Side-chain changes in a nanobody modelled against a Nocardiaceae protein

The target was the alanine, arginine and proline rich protein from Nocardiaceae.

Target sequence: MAEPRVGTTRRSPHDGRSPRRTLPRPNAENAAPPELRRFTEHSLRLTLEVLDGRRPPAHLRPLLTKSVHDLVPALVRSAPAGRRLGGAILTRIHIRVVHVDAAEVFGTYNRGGRVFALAARIERGKGAHPAGWAITSLQIA

Starting nanobody, numbered sequentially along the chain: QLQLVESGGGLVQAGGSMRLSCAASRNILLYDIGWHRQAPGKQRELVAKIGFSGTEYADSVKGRFTISRDNTKNTVYLQMNSLKVEDTAVYYCAAHYILGDGLYWGQGTQVTVSS

In silico complex, binder last:
């Protein structure tokens, strides 16, 4: 944090005018493929519907690895307090492609005006179909 | 607004170990969190960074330092082993919001490695 105004010692919002000299940014070549984006939106939306009790958990089987699917009952059990706020509506999704066959996904969903976070890892060839995508890690906060 | 508080710094002899903690005021799931350091008379440099599923280290600390995160405690740790005098610096925790331009810094913690 620099001292000068707007450039002095600051503990508030980041300095958006600072030069970007850190990590490489994703470019068009690293942009999420359309099929990955469609899978991501579909799978997360269905997951939230399951957590809301509006969809059977079995519908998630083709979208999740076995290890993540095994966590769904616990996620459903932990959801009742949040469910009282209203149904989950997926609002923002950011896909960070980290490998040709893997991506990290970050997002928010809204319940009754309150914003919640989710993060996931999605990999090709780890689910039921060798050419298909599956969620291999999921955290909902 | 995200607030970051570092702790765990102090004086340690060369070859020793030390663990730094960075406690966040709210959930850190959507942040990439890192440690930077600034030695006297030098520029601030990245030491280690941790995201959702991956880590990155400066070459000068690889094999000696380990970054980790505990999302349930909203805390990131830096385990520093085999400390050298050149590791002496103020260590700062930084968080980059993944869904926007947010960049937040802690106030820093002094680490002093004596020979």
């Amino acid at each position: 944090m620099a001292e000068p105004r707007v450039g002095t010692t600051r503990r508030s919002p980041h300095d958006g005018r600072s030069p970007r000299r850190t990590l490489p940014r994703p470019n068009a070549e690293n942009a999420a493929p359309p099929e990955l984006r469609r899978f991501t939106e579909h799978s997360l939306r269905l997951t939230l519907e399951v957590l809301d009790g509006r969809r059977p958990p079995a519908h998630l089987r083709p979208l999740l690895t076995k290890s993540v699917h095994d966590l769904v009952p616990a996620l459903v059990r932990s959801a009742p307090a949040g469910r009282r706020l209203g149904g989950a509506i997926l609002t923002r999704i950011h896909i960070r492609v980290v490998h040709v066959d893997a991506a990290e996904v970050f997002g928010t969903y809204n319940r009754g005006g309150r914003v919640f976070a989710l993060a996931a890892r999605i990999e090709r060839g780890k689910g039921a179909h060798p050419a298909g995508w599956a969620i291999t890690s999921l955290q909902i906060a | 607004q995200l607030q970051l508080v570092e702790s765990g710094g102090g004086l340690v002899q060369a070859g020793g170990s030390m663990r730094l903690s960075c406690a966040a005021s709210r959930n850190i799931l959507l942040y990439d969190i890192g440690w930077h350091r600034q030695a006297p008379g030098k520029q601030r440099e990245l030491v280690a960074k941790i995201g959702f599923s991956g880590t990155e280290y400066a070459d000068s600390v690889k094999g000696r330092f380990t970054i980790s995160r505990d999302n349930t405690k909203n805390t990131v740790y830096l385990q520093m082993n085999s400390l050298k005098v050149e590791d002496t610096a103020v260590y700062y925790c930084a968080a980059h919001y993944i869904l926007g331009d947010g960049l937040y810094w802690g106030q820093g913690t002094q680490v002093t490695v004596s020979s």

All structures and binding outcomes described here were predicted by computation, and none was measured in an experiment.

The first design carried L99F in CDR3, where Leu99 made a backbone hydrogen bond to target Arg92 and lay against His94, Phe106 and Gly107. The calculation strongly disfavored it. No reliable binding arrangement emerged, suggesting that the starting design could not readily accommodate the ring.

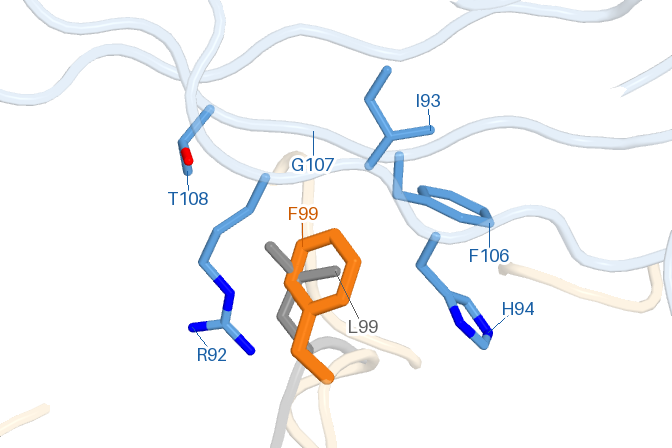
L99F overlaid on the earlier pose, with the old side chain gray, the new one orange, and target Arg92, His94 and Phe106 among the residues in blue. Here and below, any dashes link polar atoms that lie close in one sampled model; the description keeps to bonds found in a majority of the models.

E56V replaced a CDR2 glutamate that had no persistent contact with the target. The modelled interaction became much weaker. The nanobody could not be placed with confidence, a result the contacts did not explain.

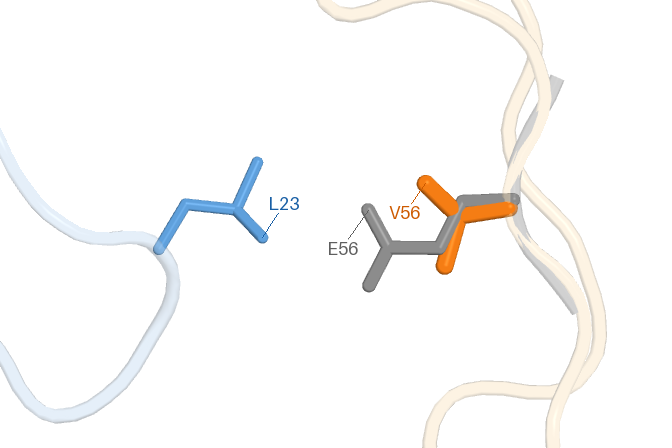
E56V overlaid on the earlier pose, with target Leu23.

L99R exchanged the leucine resting on target His94 and Phe106 for arginine. This design was heavily disfavored relative to the start. It had no dependable pose, possibly because a positive charge was poorly suited to a partly aromatic patch beside target Arg92.

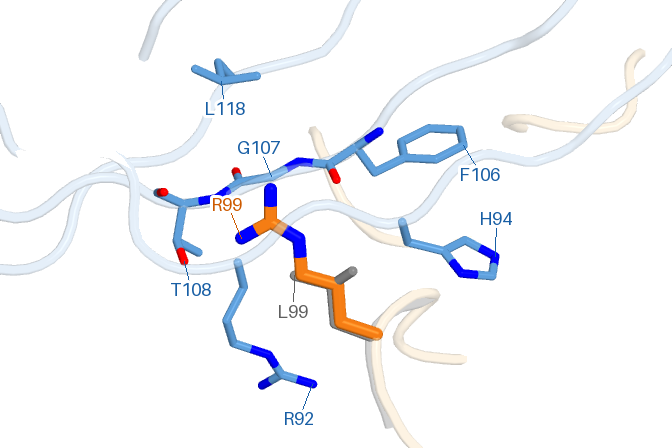
L99R on the earlier pose, with target Arg92, His94 and Phe106.

I98E altered the neighboring CDR3 isoleucine, which also touched target His94 and Phe106. A large weakening of the modelled interaction followed. The complex was poorly defined, and a plausible cause was the cost of pulling a carboxylate out of water to lie against these rings.

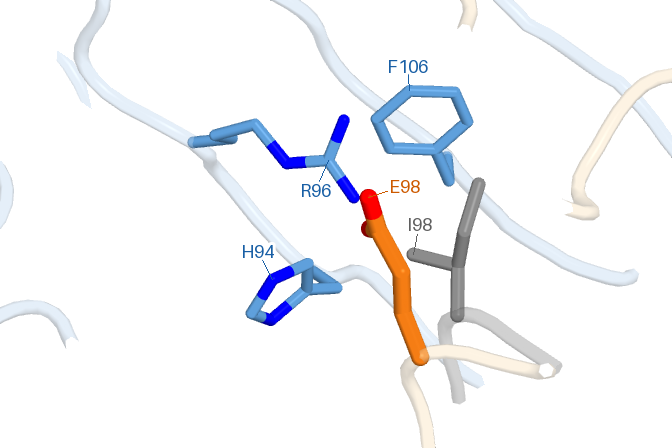
I98E on the earlier pose, with target His94, Arg96 and Phe106.

G54S added a side chain in CDR2, where Gly54 only grazed target Glu104. The calculation strongly favored the change, and it was carried forward. Ser54 formed a hydrogen bond to Glu104 and the nanobody shifted, bringing its Phe52 against target Arg121 and its Ser53 against Glu104 and Arg121, while its Leu99 left target Phe106. The gain may have come from replacing a flexible glycine and seating the whole loop more closely, rather than from the new bond alone.

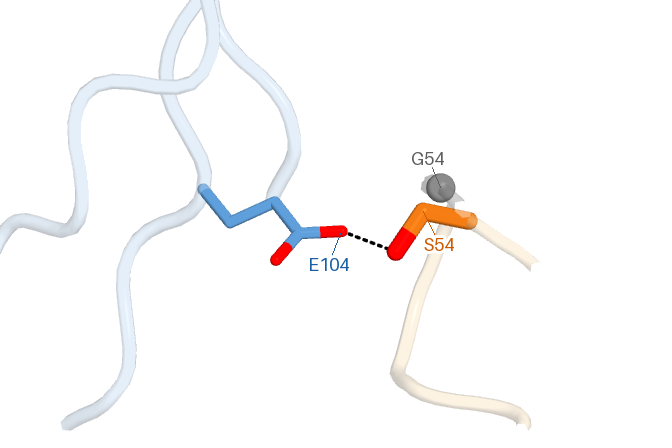
G54S, with target Glu104.

S53R+G100D was then made on the G54S design. Binder Ser53 had hydrogen-bonded to target Glu104 and Arg121, whereas Gly100 in CDR3 had no lasting contact. The modelled interaction was far weaker. Arg53 lay against target Arg121 and Ser137, Asp100 found no partner, and in the shifted pose Ser54 lost its bond to target Glu104. Repulsion between the arginines was a likely contributor, although the changes were not tested separately.

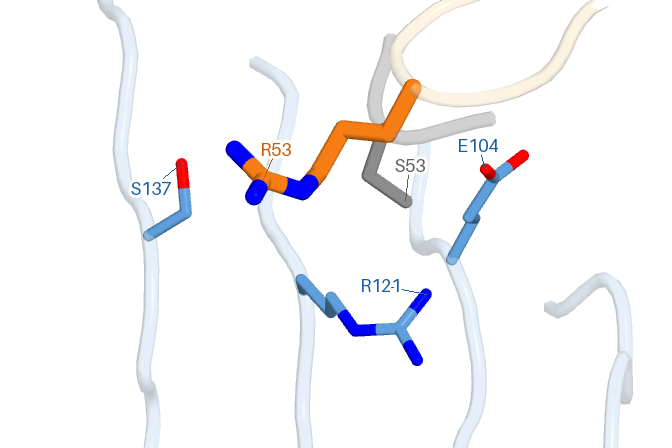
S53R, with target Glu104, Arg121 and Ser137.

L99W+G102T paired changes in CDR3. Leu99 now touched target Arg92 and His94, and binder Gly102 made no regular contact. Against the best design so far, the pair was strongly disfavored. No credible pose was obtained. Tryptophan may have been too bulky, or threonine may have prevented a loop shape that glycine allowed.

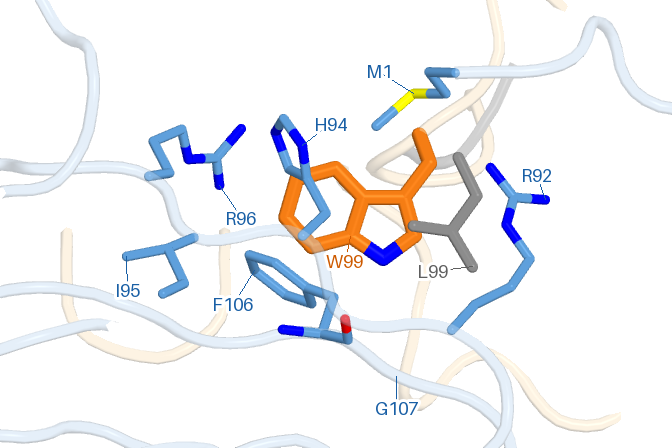
L99W on the earlier pose, with target Arg92, His94 and Phe106.

H96R changed a CDR3 histidine that did not consistently reach the target. The modelled interaction was essentially unchanged. Although the pose moved, the new arginine also lacked a steady partner, which probably explained why it was tolerated. The change was not retained.

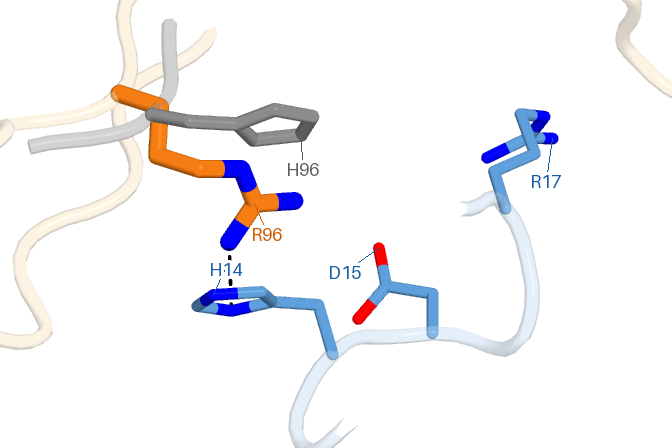
H96R, with target His14, Asp15 and Arg17.

Y97F+L99K removed the hydroxyl from binder Tyr97, which had no stable contact, and replaced the leucine lying on target Arg92 and His94. The calculation disfavored this design by a wide margin. Its placement on the target was uncertain. The resemblance to L99R pointed to the positive charge at position 99, but a contribution from Y97F could not be excluded.

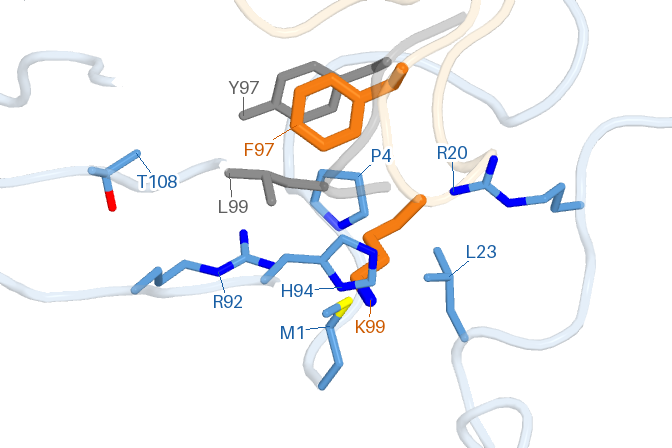
Y97F+L99K on the earlier pose, with target residues including Arg92, His94 and Thr108.

In L30D+H96Y, the CDR1 leucine had covered target Phe106 and Ala117, while binder His96 had no steady partner. The modelled interaction weakened greatly. Asp30 kept the contact with Ala117 but not with Phe106, and Tyr96 remained unengaged. The pose also moved, separating binder Phe52 from target Arg121. Loss of nonpolar cover over Phe106 was a reasonable explanation, though neither change was isolated.

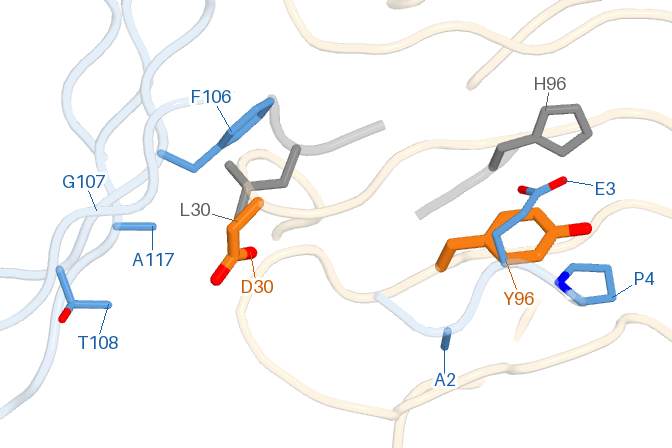
L30D+H96Y, with target residues including Pro4, Phe106 and Ala117.

L29F enlarged the CDR1 residue that sat against target Ala117, Leu118, Ala119 and Gln139. It was strongly disfavored by the calculation. Phe29 retained those contacts and reached target Ala141 as well, but the nanobody shifted and its framework Asn71 lost both its hydrogen bond and its packing with Gln139. The larger ring appeared to gain contact locally at the expense of the surrounding fit.

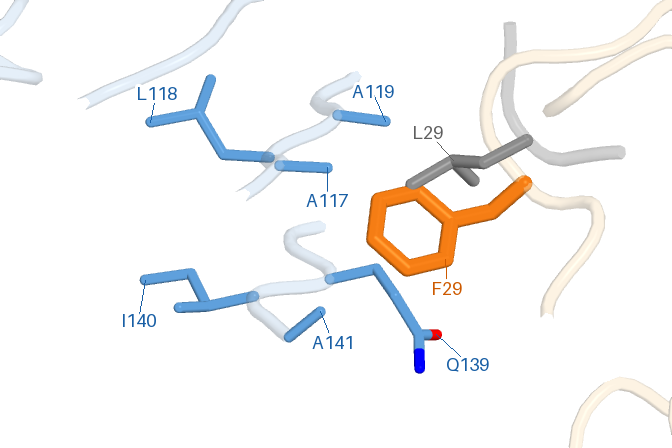
L29F, with target Ala117, Leu118, Ala119, Gln139 and Ala141.

F52H changed the CDR2 ring that spanned target Phe106, Ala119, Ala120, Arg121, Ser137 and Gln139. The result was a much weaker modelled interaction. No well-defined complex remained, probably because the smaller, more polar histidine could not reproduce the broad nonpolar contact of phenylalanine.

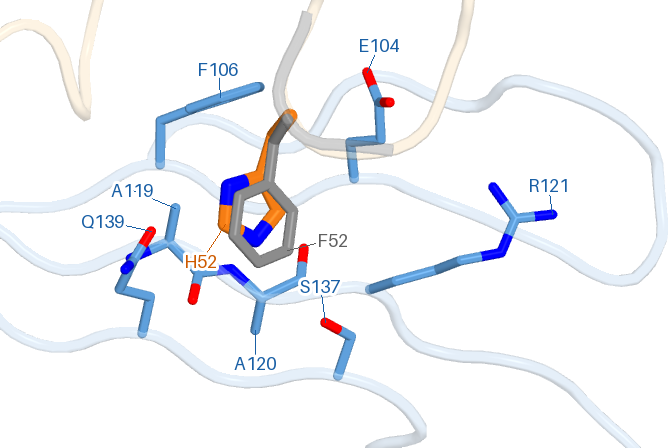
F52H on the earlier pose, with target Phe106, Ala119, Arg121 and Gln139.

S54R replaced the serine that hydrogen-bonded to target Glu104. The calculation rated it about level with the best design so far, and serine was kept. Arg54 gave up the bond and leaned on target Val98, while a shift in pose returned binder Leu99 to target Phe106. The serine's bond therefore seemed dispensable, or at least replaceable by other contacts.

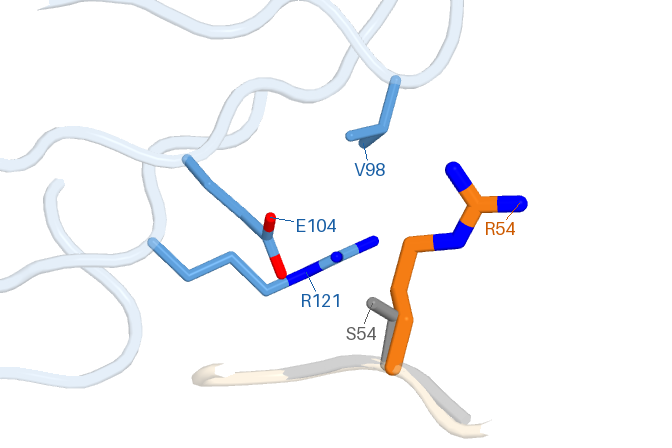
S54R, with target Val98, Glu104 and Arg121.

D32Y substituted the CDR1 aspartate that formed a salt bridge with target Arg96. The modelled interaction got weaker, though less sharply than in the earlier losses. Tyr32 hydrogen-bonded to that arginine and lay against both it and target Phe106, and binder Phe52 gained a backbone hydrogen bond to target Glu104. These additions apparently did not make up for the lost charge pairing.

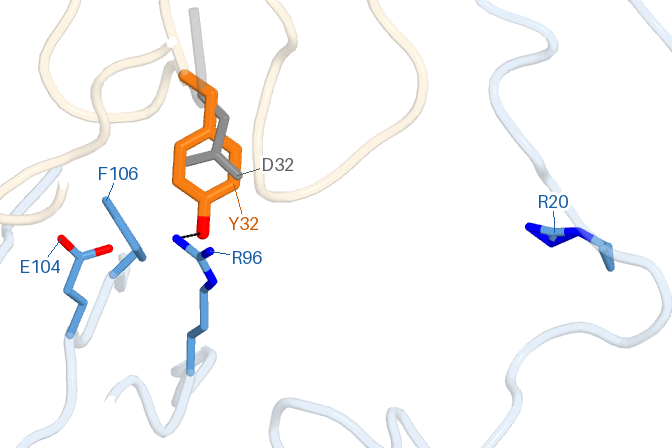
D32Y, with target Arg20, Arg96, Glu104 and Phe106.

S54N put an amide in place of the serine hydroxyl beside target Glu104. It made little difference to the modelled interaction and was not carried forward. Asn54 touched target Val98 and, along with binder Phe52, made a backbone hydrogen bond to Glu104, while binder Ser53 lost its packing against Glu104 and Arg121. The similar results for serine, arginine and asparagine suggested that replacing glycine mattered more than which of them replaced it.

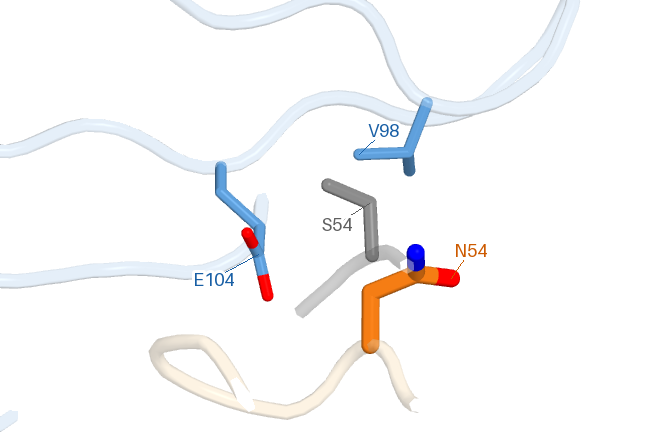
S54N, with target Val98 and Glu104.

S53T+L99F changed the serine bonded to target Glu104 and Arg121 together with the leucine on target Arg92 and His94. The calculation favored this design, and both changes were kept. Thr53 preserved the hydrogen bonds, and in the shifted pose binder Phe52 gained packing and a backbone hydrogen bond with Glu104. Phe99 lacked the leucine's backbone bond but spread across target Arg92, Ile93, His94, Phe106, Gly107 and Thr108. Because L99F alone had been strongly disfavored in the starting design, the ring's fit probably depended on Ser54, Thr53 or both. The gain could not be assigned to either new change alone.

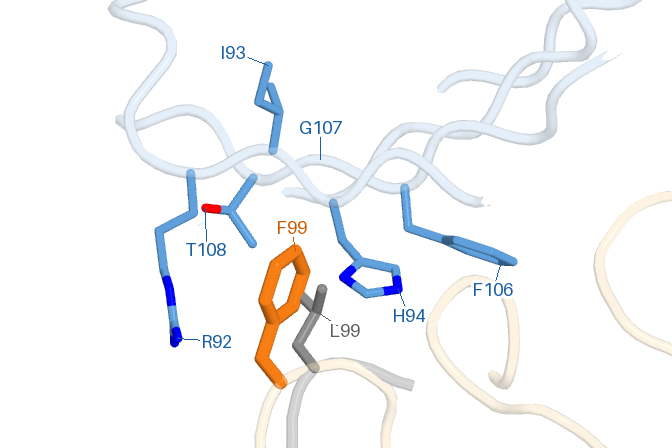
L99F, with target Arg92, Ile93, His94, Phe106, Gly107 and Thr108.

The best design overall was S53T+G54S+L99F. Its interface was predicted with confidence, and its modelled interaction was much stronger than that of the starting nanobody.

Final sequence: QLQLVESGGGLVQAGGSMRLSCAASRNILLYDIGWHRQAPGKQRELVAKIGFTSTEYADSVKGRFTISRDNTKNTVYLQMNSLKVEDTAVYYCAAHYIFGDGLYWGQGTQVTVSS

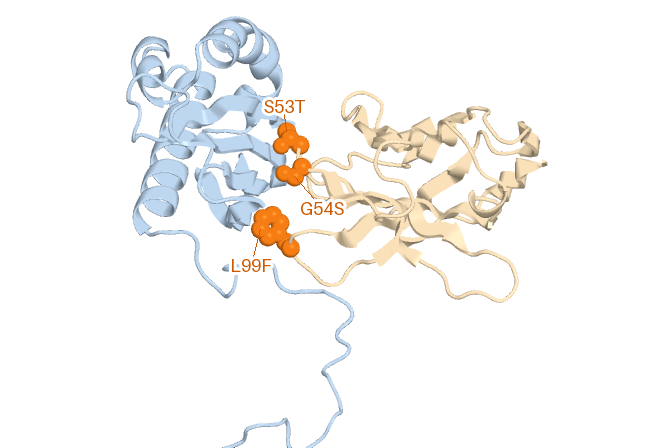
The whole final complex, with the target pale blue, the binder pale orange and the side chains changed by S53T+G54S+L99F as orange spheres.

Taken together, the predictions favored a binder that covered the target's strands around His94, Phe106 and Ala117 to Ala120 with nonpolar side chains. Binder Leu29, Leu30, Phe52, Ile98 and residue 99 supplied this cover. Leucine was preferred to phenylalanine at 29, and phenylalanine to histidine at 52. Position 99 accepted leucine, or phenylalanine when Thr53 and Ser54 were also present.

Around that surface, the predictions favored matched polar partners: binder Asp32 for target Arg96, a small hydroxyl-bearing residue at 53 for target Glu104 and Arg121, and a pose that kept binder Asn71 on target Gln139. At binder position 54, serine was much preferred to glycine, and arginine or asparagine did about as well as serine. The calculations argued against glutamate at binder position 98, a positive charge at 99, tyrosine at 32 and valine at 56, even though Glu56 made no steady contact. Arginine at 53, aspartate at 30 and tryptophan at 99 also appeared best avoided, although each was seen only alongside another change.